Substitutions in a minibinder against a Nocardia DUF1918 protein

The starting design was a 90-residue helical minibinder that rested its third and fourth helices against the loops and strands of a DUF1918 domain-containing protein from Nocardia.

Target sequence: MPSRRSAKNSLSDSDIRQLAAAVDAGRSPTVWFTADAVGIEEGRSGKVVAVADPGEPDFLHVRPAGSGDTLAFSPTELTLTRPRRNPPRASR

Starting design: SGREARELAEESGRDLRRLAAAGASDEEMKRVHREYLERFLAIFRESGLPEKQIEKFRKKMLDLVARIPRLRPFAHMLAVRMYKMNFANQ

Folding the sequences together gives this model.
Amino acid sequence: MPSRRSAKNSLSDSDIRQLAAAVDAGRSPTVWFTADAVGIEEGRSGKVVAVADPGEPDFLHVRPAGSGDTLAFSPTELTLTRPRRNPPRASR
Amino acid sequence: SGREARELAEESGRDLRRLAAAGASDEEMKRVHREYLERFLAIFRESGLPEKQIEKFRKKMLDLVARIPRLRPFAHMLAVRMYKMNFANQ
């Protein structure tokens, strides 16, 4: 049986390079906030405006949907995978 | 309030930069960060932010404090994010 991956939603180094290239080309690629995002709800979208120095922890500059502000986020707070909108039904 | 959170974020950024420029020890910088953290948490709780968001903020701030020499400026920016996302329309 293949081993279970614990978490795969955050941005990889390859994803970050892809985002930086898109921004350099004049685009604002869409990302989504993960459950690890601080101060913003999981599943909200945003546009990547800039990719700053990767030596800083929050180097991805994103404008969240419905916001006029560009804010800094870490790779673990973002994903390229659009999240499902169905809340889990775990009633018992 | 959001004004209180914004003013505290500005105050903490100035204070921590001043202490770093003055050569404050890592231990002093950590103590000052933790004092500011408690003040942020009080403002966020009094403002009615969801407890899950406050706990995520606390955990990320403590992680930044643990890496103080490299990450000092970013504690301020997390507080800016919190007030902009949760208070800026008020």
């Amino acid at each position: 049986m293949p081993s279970r991956r614990s978490a795969k939603n955050s941005l990889s180094d390859s994803d970050i390079r892809q985002l930086a290239a898109a921004v350099d080309a004049g685009r604002s690629p869409t990302v989504w906030f993960t459950a690890d995002a601080v101060g913003i709800e999981e599943g909200r979208s945003g546009k990547v405006v800039a990719v700053a120095d990767p030596g800083e922890p929050d180097f991805l500059h994103v404008r969240p949907a419905g916001s006029g502000d560009t804010l800094a986020f870490s790779p673990t707070e973002l994903t390229l995978t659009r999240p499902r909108r169905n809340p889990p039904r775990a009633s018992r | 309030s959001g004004r209180e959170a914004r003013e505290l974020a500005e105050e903490s950024g100035r204070d921590l930069r001043r202490l770093a420029a003055a050569g404050a020890s890592d231990e002093e910088m950590k103590r000052v960060h933790r004092e500011y953290l408690e003040r942020f948490l009080a403002i966020f709780r009094e403002s009615g932010l969801p407890e899950k968001q406050i706990e995520k903020f606390r955990k990320k701030m403590l992680d930044l404090v643990a890496r103080i020499p490299r990450l000092r400026p970013f504690a301020h920016m997390l507080a800016v994010r919190m007030y902009k996302m949760n208070f800026a329309n008020q």

All structures here were computed, and each reported effect rests on a prediction model's assessment of the interface, not on measurement.

From helix 3, the binder's Lys56 hydrogen-bonded to the backbone of target Ala35, while Phe57 and Lys60 lay against target Val38. Binder Lys60 and, from helix 4, Arg81 both formed salt bridges with target Asp58 and Glu77. Elsewhere on helix 4, Phe74 met target Pro57, Leu78 met Val38, Lys84 paired with Asp69, Met85 nestled among Ile40, Pro64 and Leu71, and Asn86 hydrogen-bonded to the Gly39 backbone. All substitutions below were in the binder.

Trial 1. L78V was predicted to be neutral, so the starting design remained the running best. Leu78 had rested on target Val38, whereas the shorter valine only grazed Val38 and Asp58. Binder Phe74 also lost its packing against target Pro57. Neither contact seemed essential.

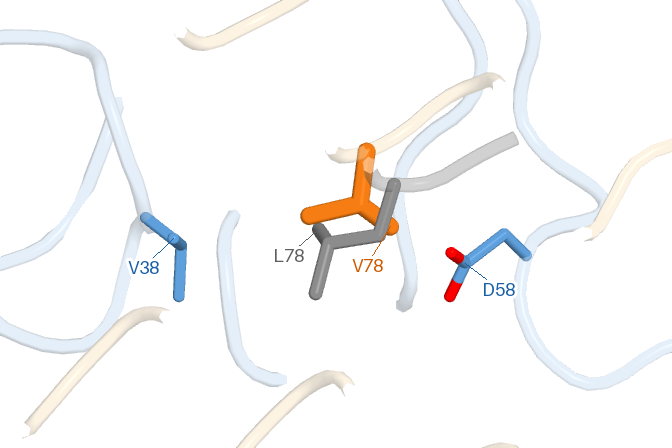
L78V beside target Val38 and Asp58, with the old side chain gray, the new one orange and target residues blue. These views use one predicted model apiece and draw its polar contacts as dashes; only those that persist from model to model count as bonds in the text.

Trial 2. Q53F, K56H and F74L together were inferior by the score, and the model could not place the variant confidently. Originally, Gln53 had brushed target Gly39, Lys56 had bonded to the Ala35 backbone, and Phe74 had covered Pro57. Histidine may have lacked lysine's reach, but no single substitution could be blamed.

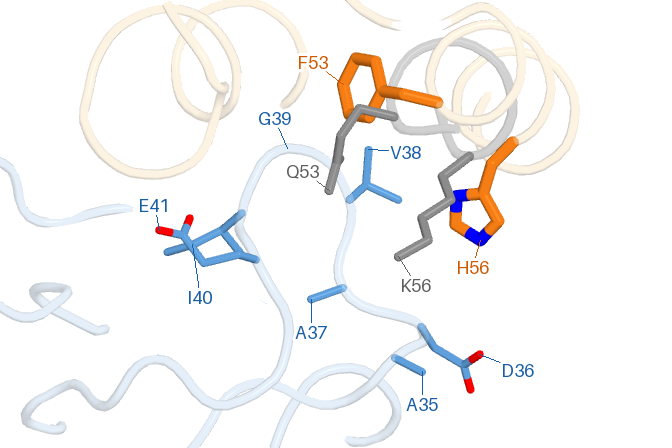
K56H and Q53F, overlaid on the earlier pose, near target Ala35, Val38 and Gly39.

Trial 3. With K84R, predicted affinity fell. Lys84 had lain against target Asp69 and formed a salt bridge with it, while the variant had no reliable placement. Arginine kept the positive charge, so its broader, flat end may have fitted the site less well.

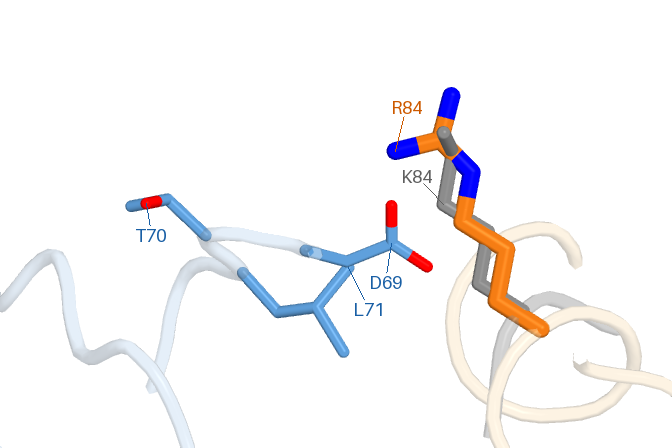
K84R with target Asp69, Thr70 and Leu71.

Trial 4. K60M was expected to be a weaker binder, and its position on the target became uncertain. Methionine could in principle mimic lysine's hydrocarbon stem against target Val38, but could not form salt bridges with Asp58 and Glu77. That suggested the charge mattered.

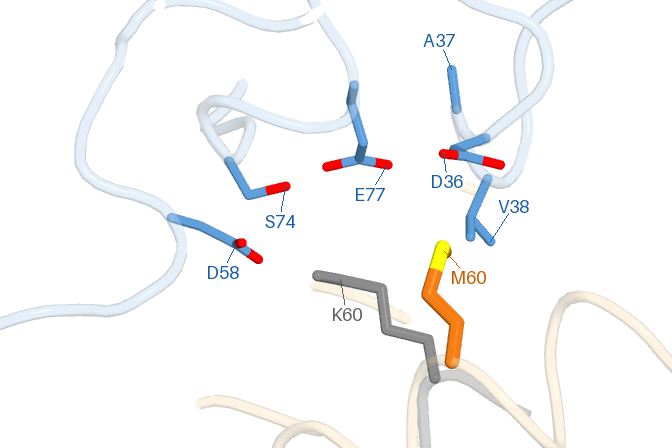
K60M on the earlier pose, with target Val38, Asp58 and Glu77.

Trial 5. K56D was predicted to be deleterious, leaving no dependable model of the complex. Lysine can donate a hydrogen bond to a backbone carbonyl, as it presumably had at target Ala35. The short, negatively charged aspartate could not fill that role.

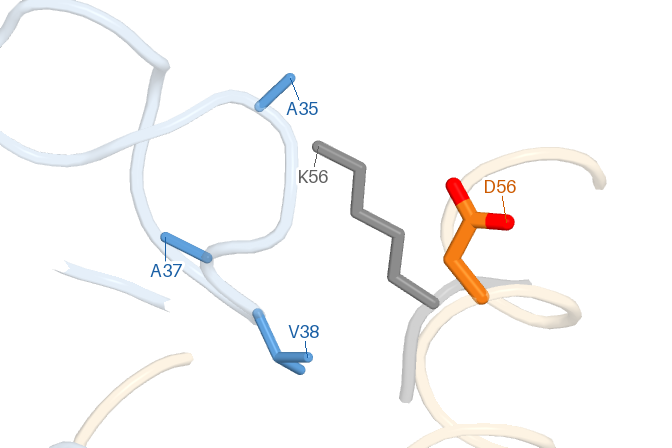
K56D on the earlier pose, with target Ala35, Ala37 and Val38.

Trial 6. M82Y made the design less likely to bind, by the model. Met82 had made only glancing contact with target Val38 and Gly39, yet with tyrosine no convincing arrangement emerged. A rigid ring may have needed more room than the flexible methionine.

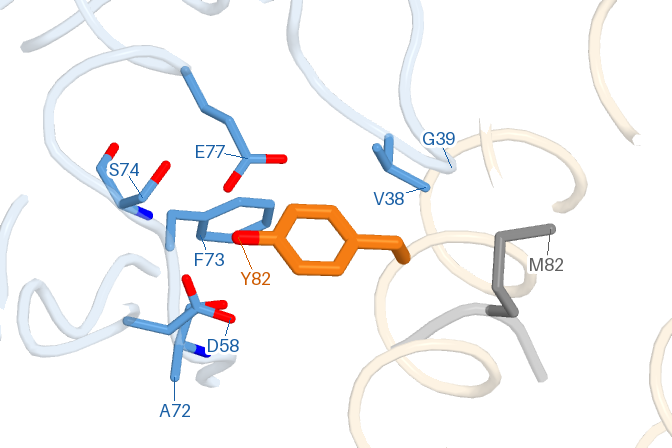
M82Y on the earlier pose, near target Val38, Gly39 and Phe73.

Trial 7. Combining Q53H, K60G and A88N lowered predicted affinity, and the binder's placement was unresolved. Gln53 had only skimmed target Gly39, and Ala88 had no stable partner. Glycine removed the entire Lys60 side chain and tends to destabilize helices, making it a plausible, though unisolated, cause.

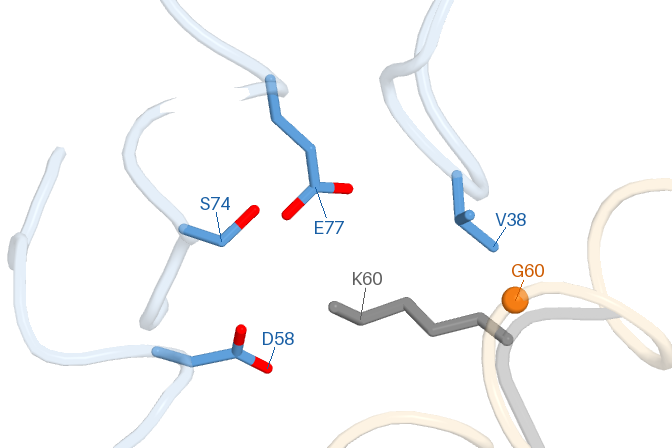
K60G on the earlier pose, with target Val38, Asp58 and Glu77.

Trial 8. L64F left predicted affinity about the same. The ring packed against target Pro57, which leucine had scarcely reached, but binder Phe57 lost its packing on target Val38. Gain and loss may have cancelled, and the starting design stayed the running best.

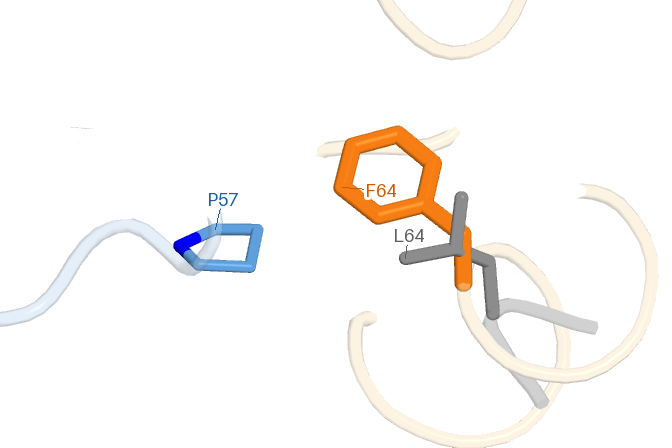
L64F beside target Pro57.

Trial 9. A9L was far superior by the score and became the running best. Neither alanine nor leucine at this helix 1 position had a lasting target contact, so direct contacts did not explain the gain. Leucine may have improved packing among the binder's own helices.

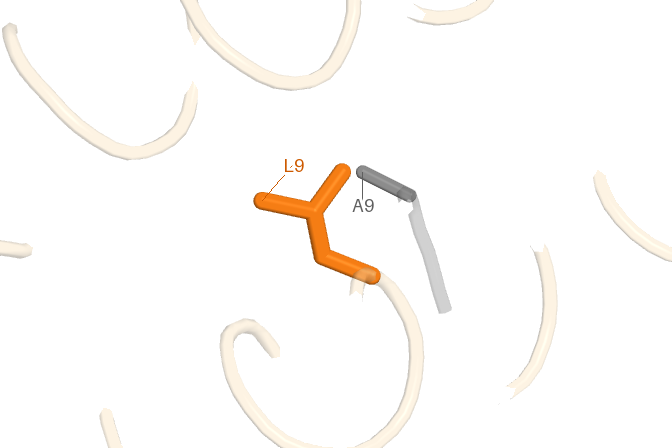
A9L, with no target residue close enough to be drawn.

Trial 10. N86Q, made on the A9L design, was predicted to be neutral and was not retained. Asn86 by now only brushed target Gly39, and the longer glutamine hydrogen-bonded to that residue's backbone. Meanwhile, binder Lys84 lost its packing against target Leu71, and the new bond brought no net benefit.

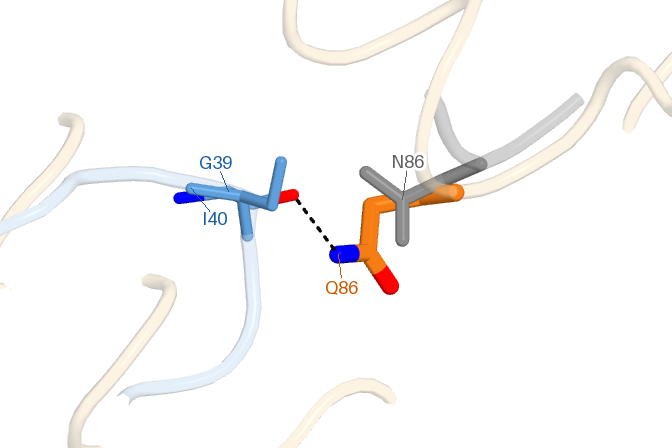
N86Q with target Gly39 and Ile40.

Trial 11. With K60R, L78W and R81E together, predicted affinity fell steeply, and no trustworthy complex was obtained. Lys60 and Leu78 had both lain on target Val38. Arg81 had hydrogen-bonded to the backbone of target Val38 and Ala72, rested on Phe73, and paired with Asp58 and Glu77. Glutamate would probably repel those acids, although the other substitutions may also have contributed.

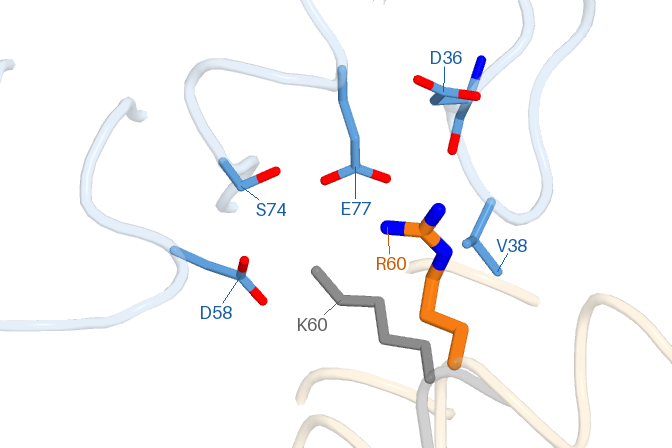
K60R on the earlier pose, with target Val38, Asp58 and Glu77.

Trial 12. L64A was expected to be a much weaker binder. In the running best, Leu64 had settled against target Pro57, and alanine lost that contact. Since phenylalanine had been tolerated earlier, the position appeared to need a hydrophobic side chain large enough to reach the proline.

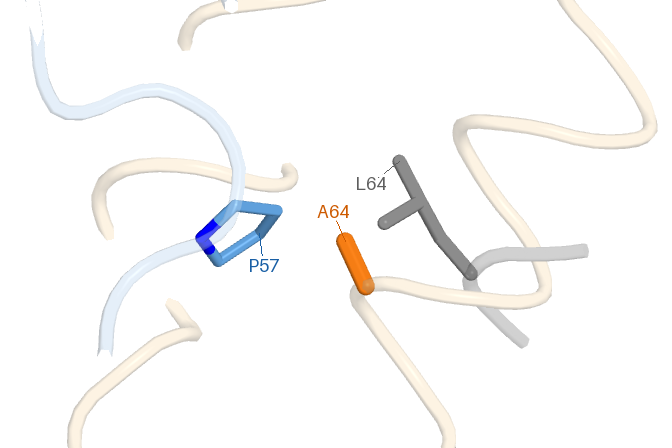
L64A beside target Pro57.

Trial 13. R67Q was predicted to be beneficial and joined A9L in the running best. It removed a positive charge from helix 3, but neither residue consistently touched the target, so the contacts offered no explanation.

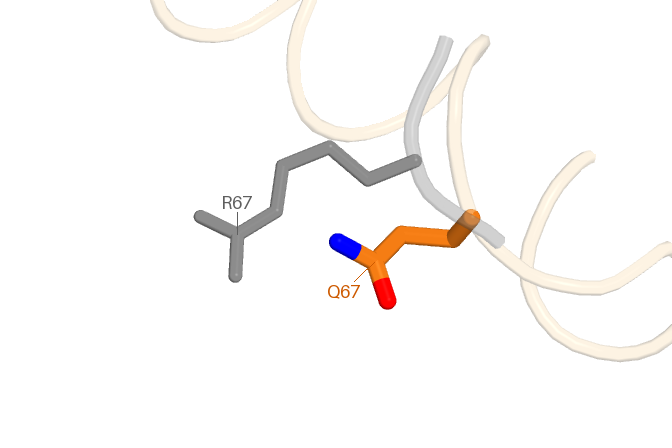
R67Q, with no target residue within drawing range.

Trial 14. I68G, R72F and N86Q together made the design more likely to bind, by the model, and all were carried forward. Loop position 68 and helix 4 position 72 had no regular target contact before or after, and position 86 lost its light touch on target Gly39. Elsewhere, binder Lys56 and Met82 gained packing on target Val38, while Gln53, Leu78 and Lys84 lost theirs on target Gly39, Val38 and Leu71, respectively. The helices may have shifted subtly. N86Q alone had been neutral on an earlier design, but the gain could not be assigned to any one substitution.

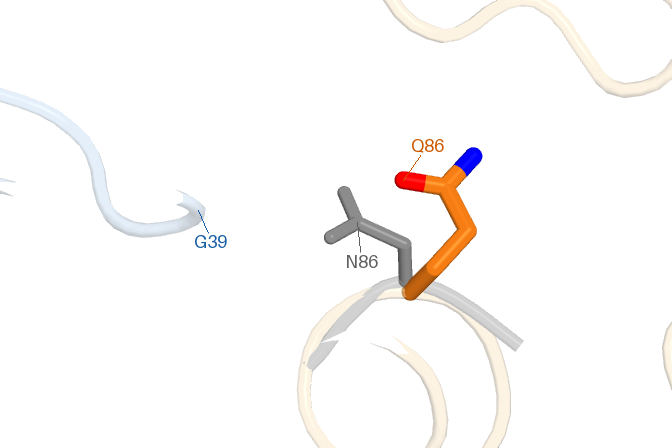
N86Q near target Gly39.

Trial 15. K60E was far inferior by the score, and the model no longer settled on a placement. Lys60 had lain along target Val38 and paired with Asp58. Reversing its charge probably turned attraction into repulsion, consistent with the earlier loss on making it uncharged.

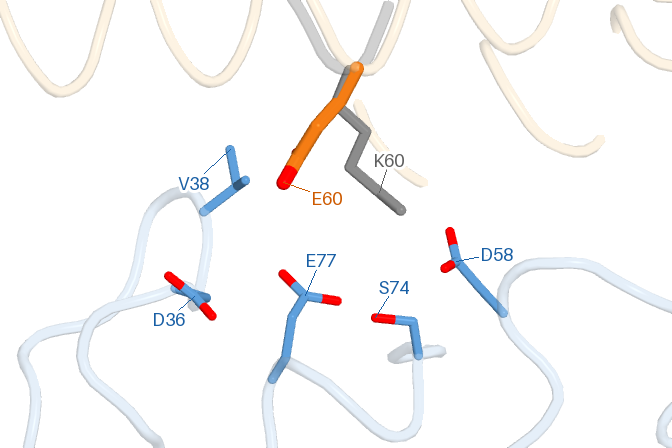
K60E on the earlier pose, with target Val38, Asp58 and Glu77.

Trial 16. R81I was predicted to be strongly deleterious, with the binding arrangement left in doubt. Arg81 had packed against target Leu71 and Phe73, bonded to the Val38 and Ala72 backbone, and paired with Asp58 and Glu77. Isoleucine offered hydrophobic surface without the reach, hydrogen-bond donors or charge that this site seemed to require.

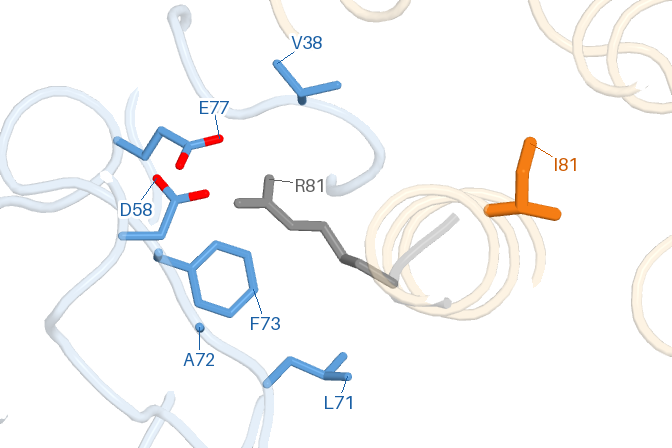
R81I on the earlier pose, with target Val38, Asp58, Ala72, Phe73 and Glu77.

Trial 17. K56V, K60Y and L71I together were much less likely to bind, by the model, which found no credible placement. Both lysines had rested on target Val38, with Lys56 also bonding to Ala35 and Lys60 pairing with Asp58. Binder Leu71 had packed against target Pro57. Replacing either lysine alone had already been unfavorable, so the effect of L71I remained unknown.

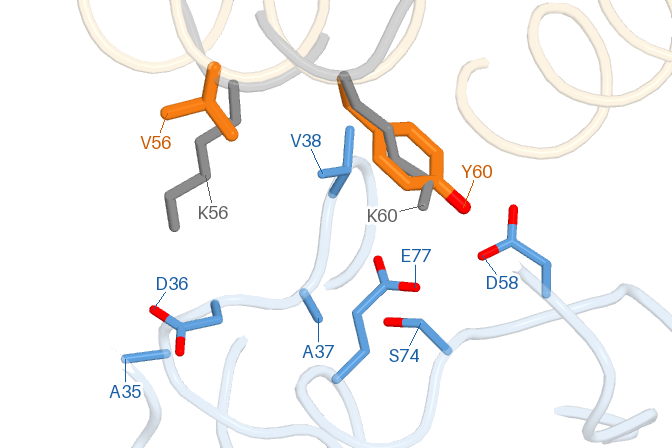
K60Y and K56V on the earlier pose, with target Ala35, Val38 and Asp58.

The overall best design came from trial 14 and carried A9L, R67Q, I68G, R72F and N86Q. It was far superior to the start by the score, and its interface was confidently predicted, although none of the substituted residues made steady target contact.

Final design: SGREARELLEESGRDLRRLAAAGASDEEMKRVHREYLERFLAIFRESGLPEKQIEKFRKKMLDLVAQGPRLFPFAHMLAVRMYKMQFANQ

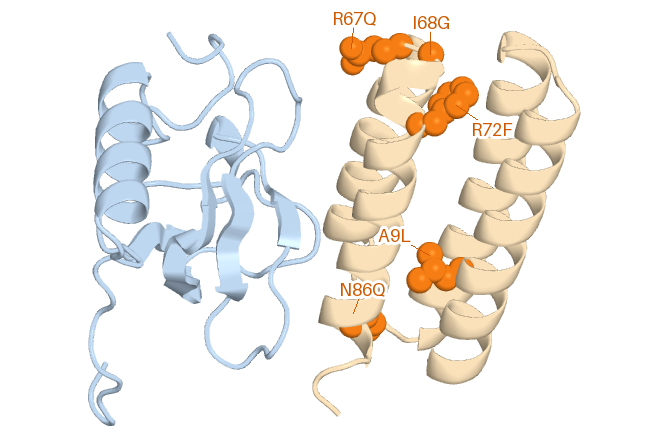
The final complex, with the target pale blue, the binder pale orange and side chains that differ from the start as orange spheres.

For this target, the predictions favored long, positively charged side chains at the interface. Binder Arg81 engaged target Asp58, Glu77 and nearby backbone, Lys60 paired with Asp58, and Lys56 reached the Ala35 backbone. Opposite target Asp69, lysine at binder position 84 was preferred even over arginine.

Around these, the modelled interface relied on hydrophobic packing. Binder Leu64, Leu71 and Phe74 covered target Pro57, Met82 lay on Val38 and Gly39, and Met85 met Ile40, Pro64 and Leu71, though Met85 was never varied. The predictions argued against acidic or uncharged replacements at binder positions 56, 60 and 81, a small side chain at 64, and tyrosine at 82. They favored preserving those contacts while exploring positions away from the target, such as 9 and 67.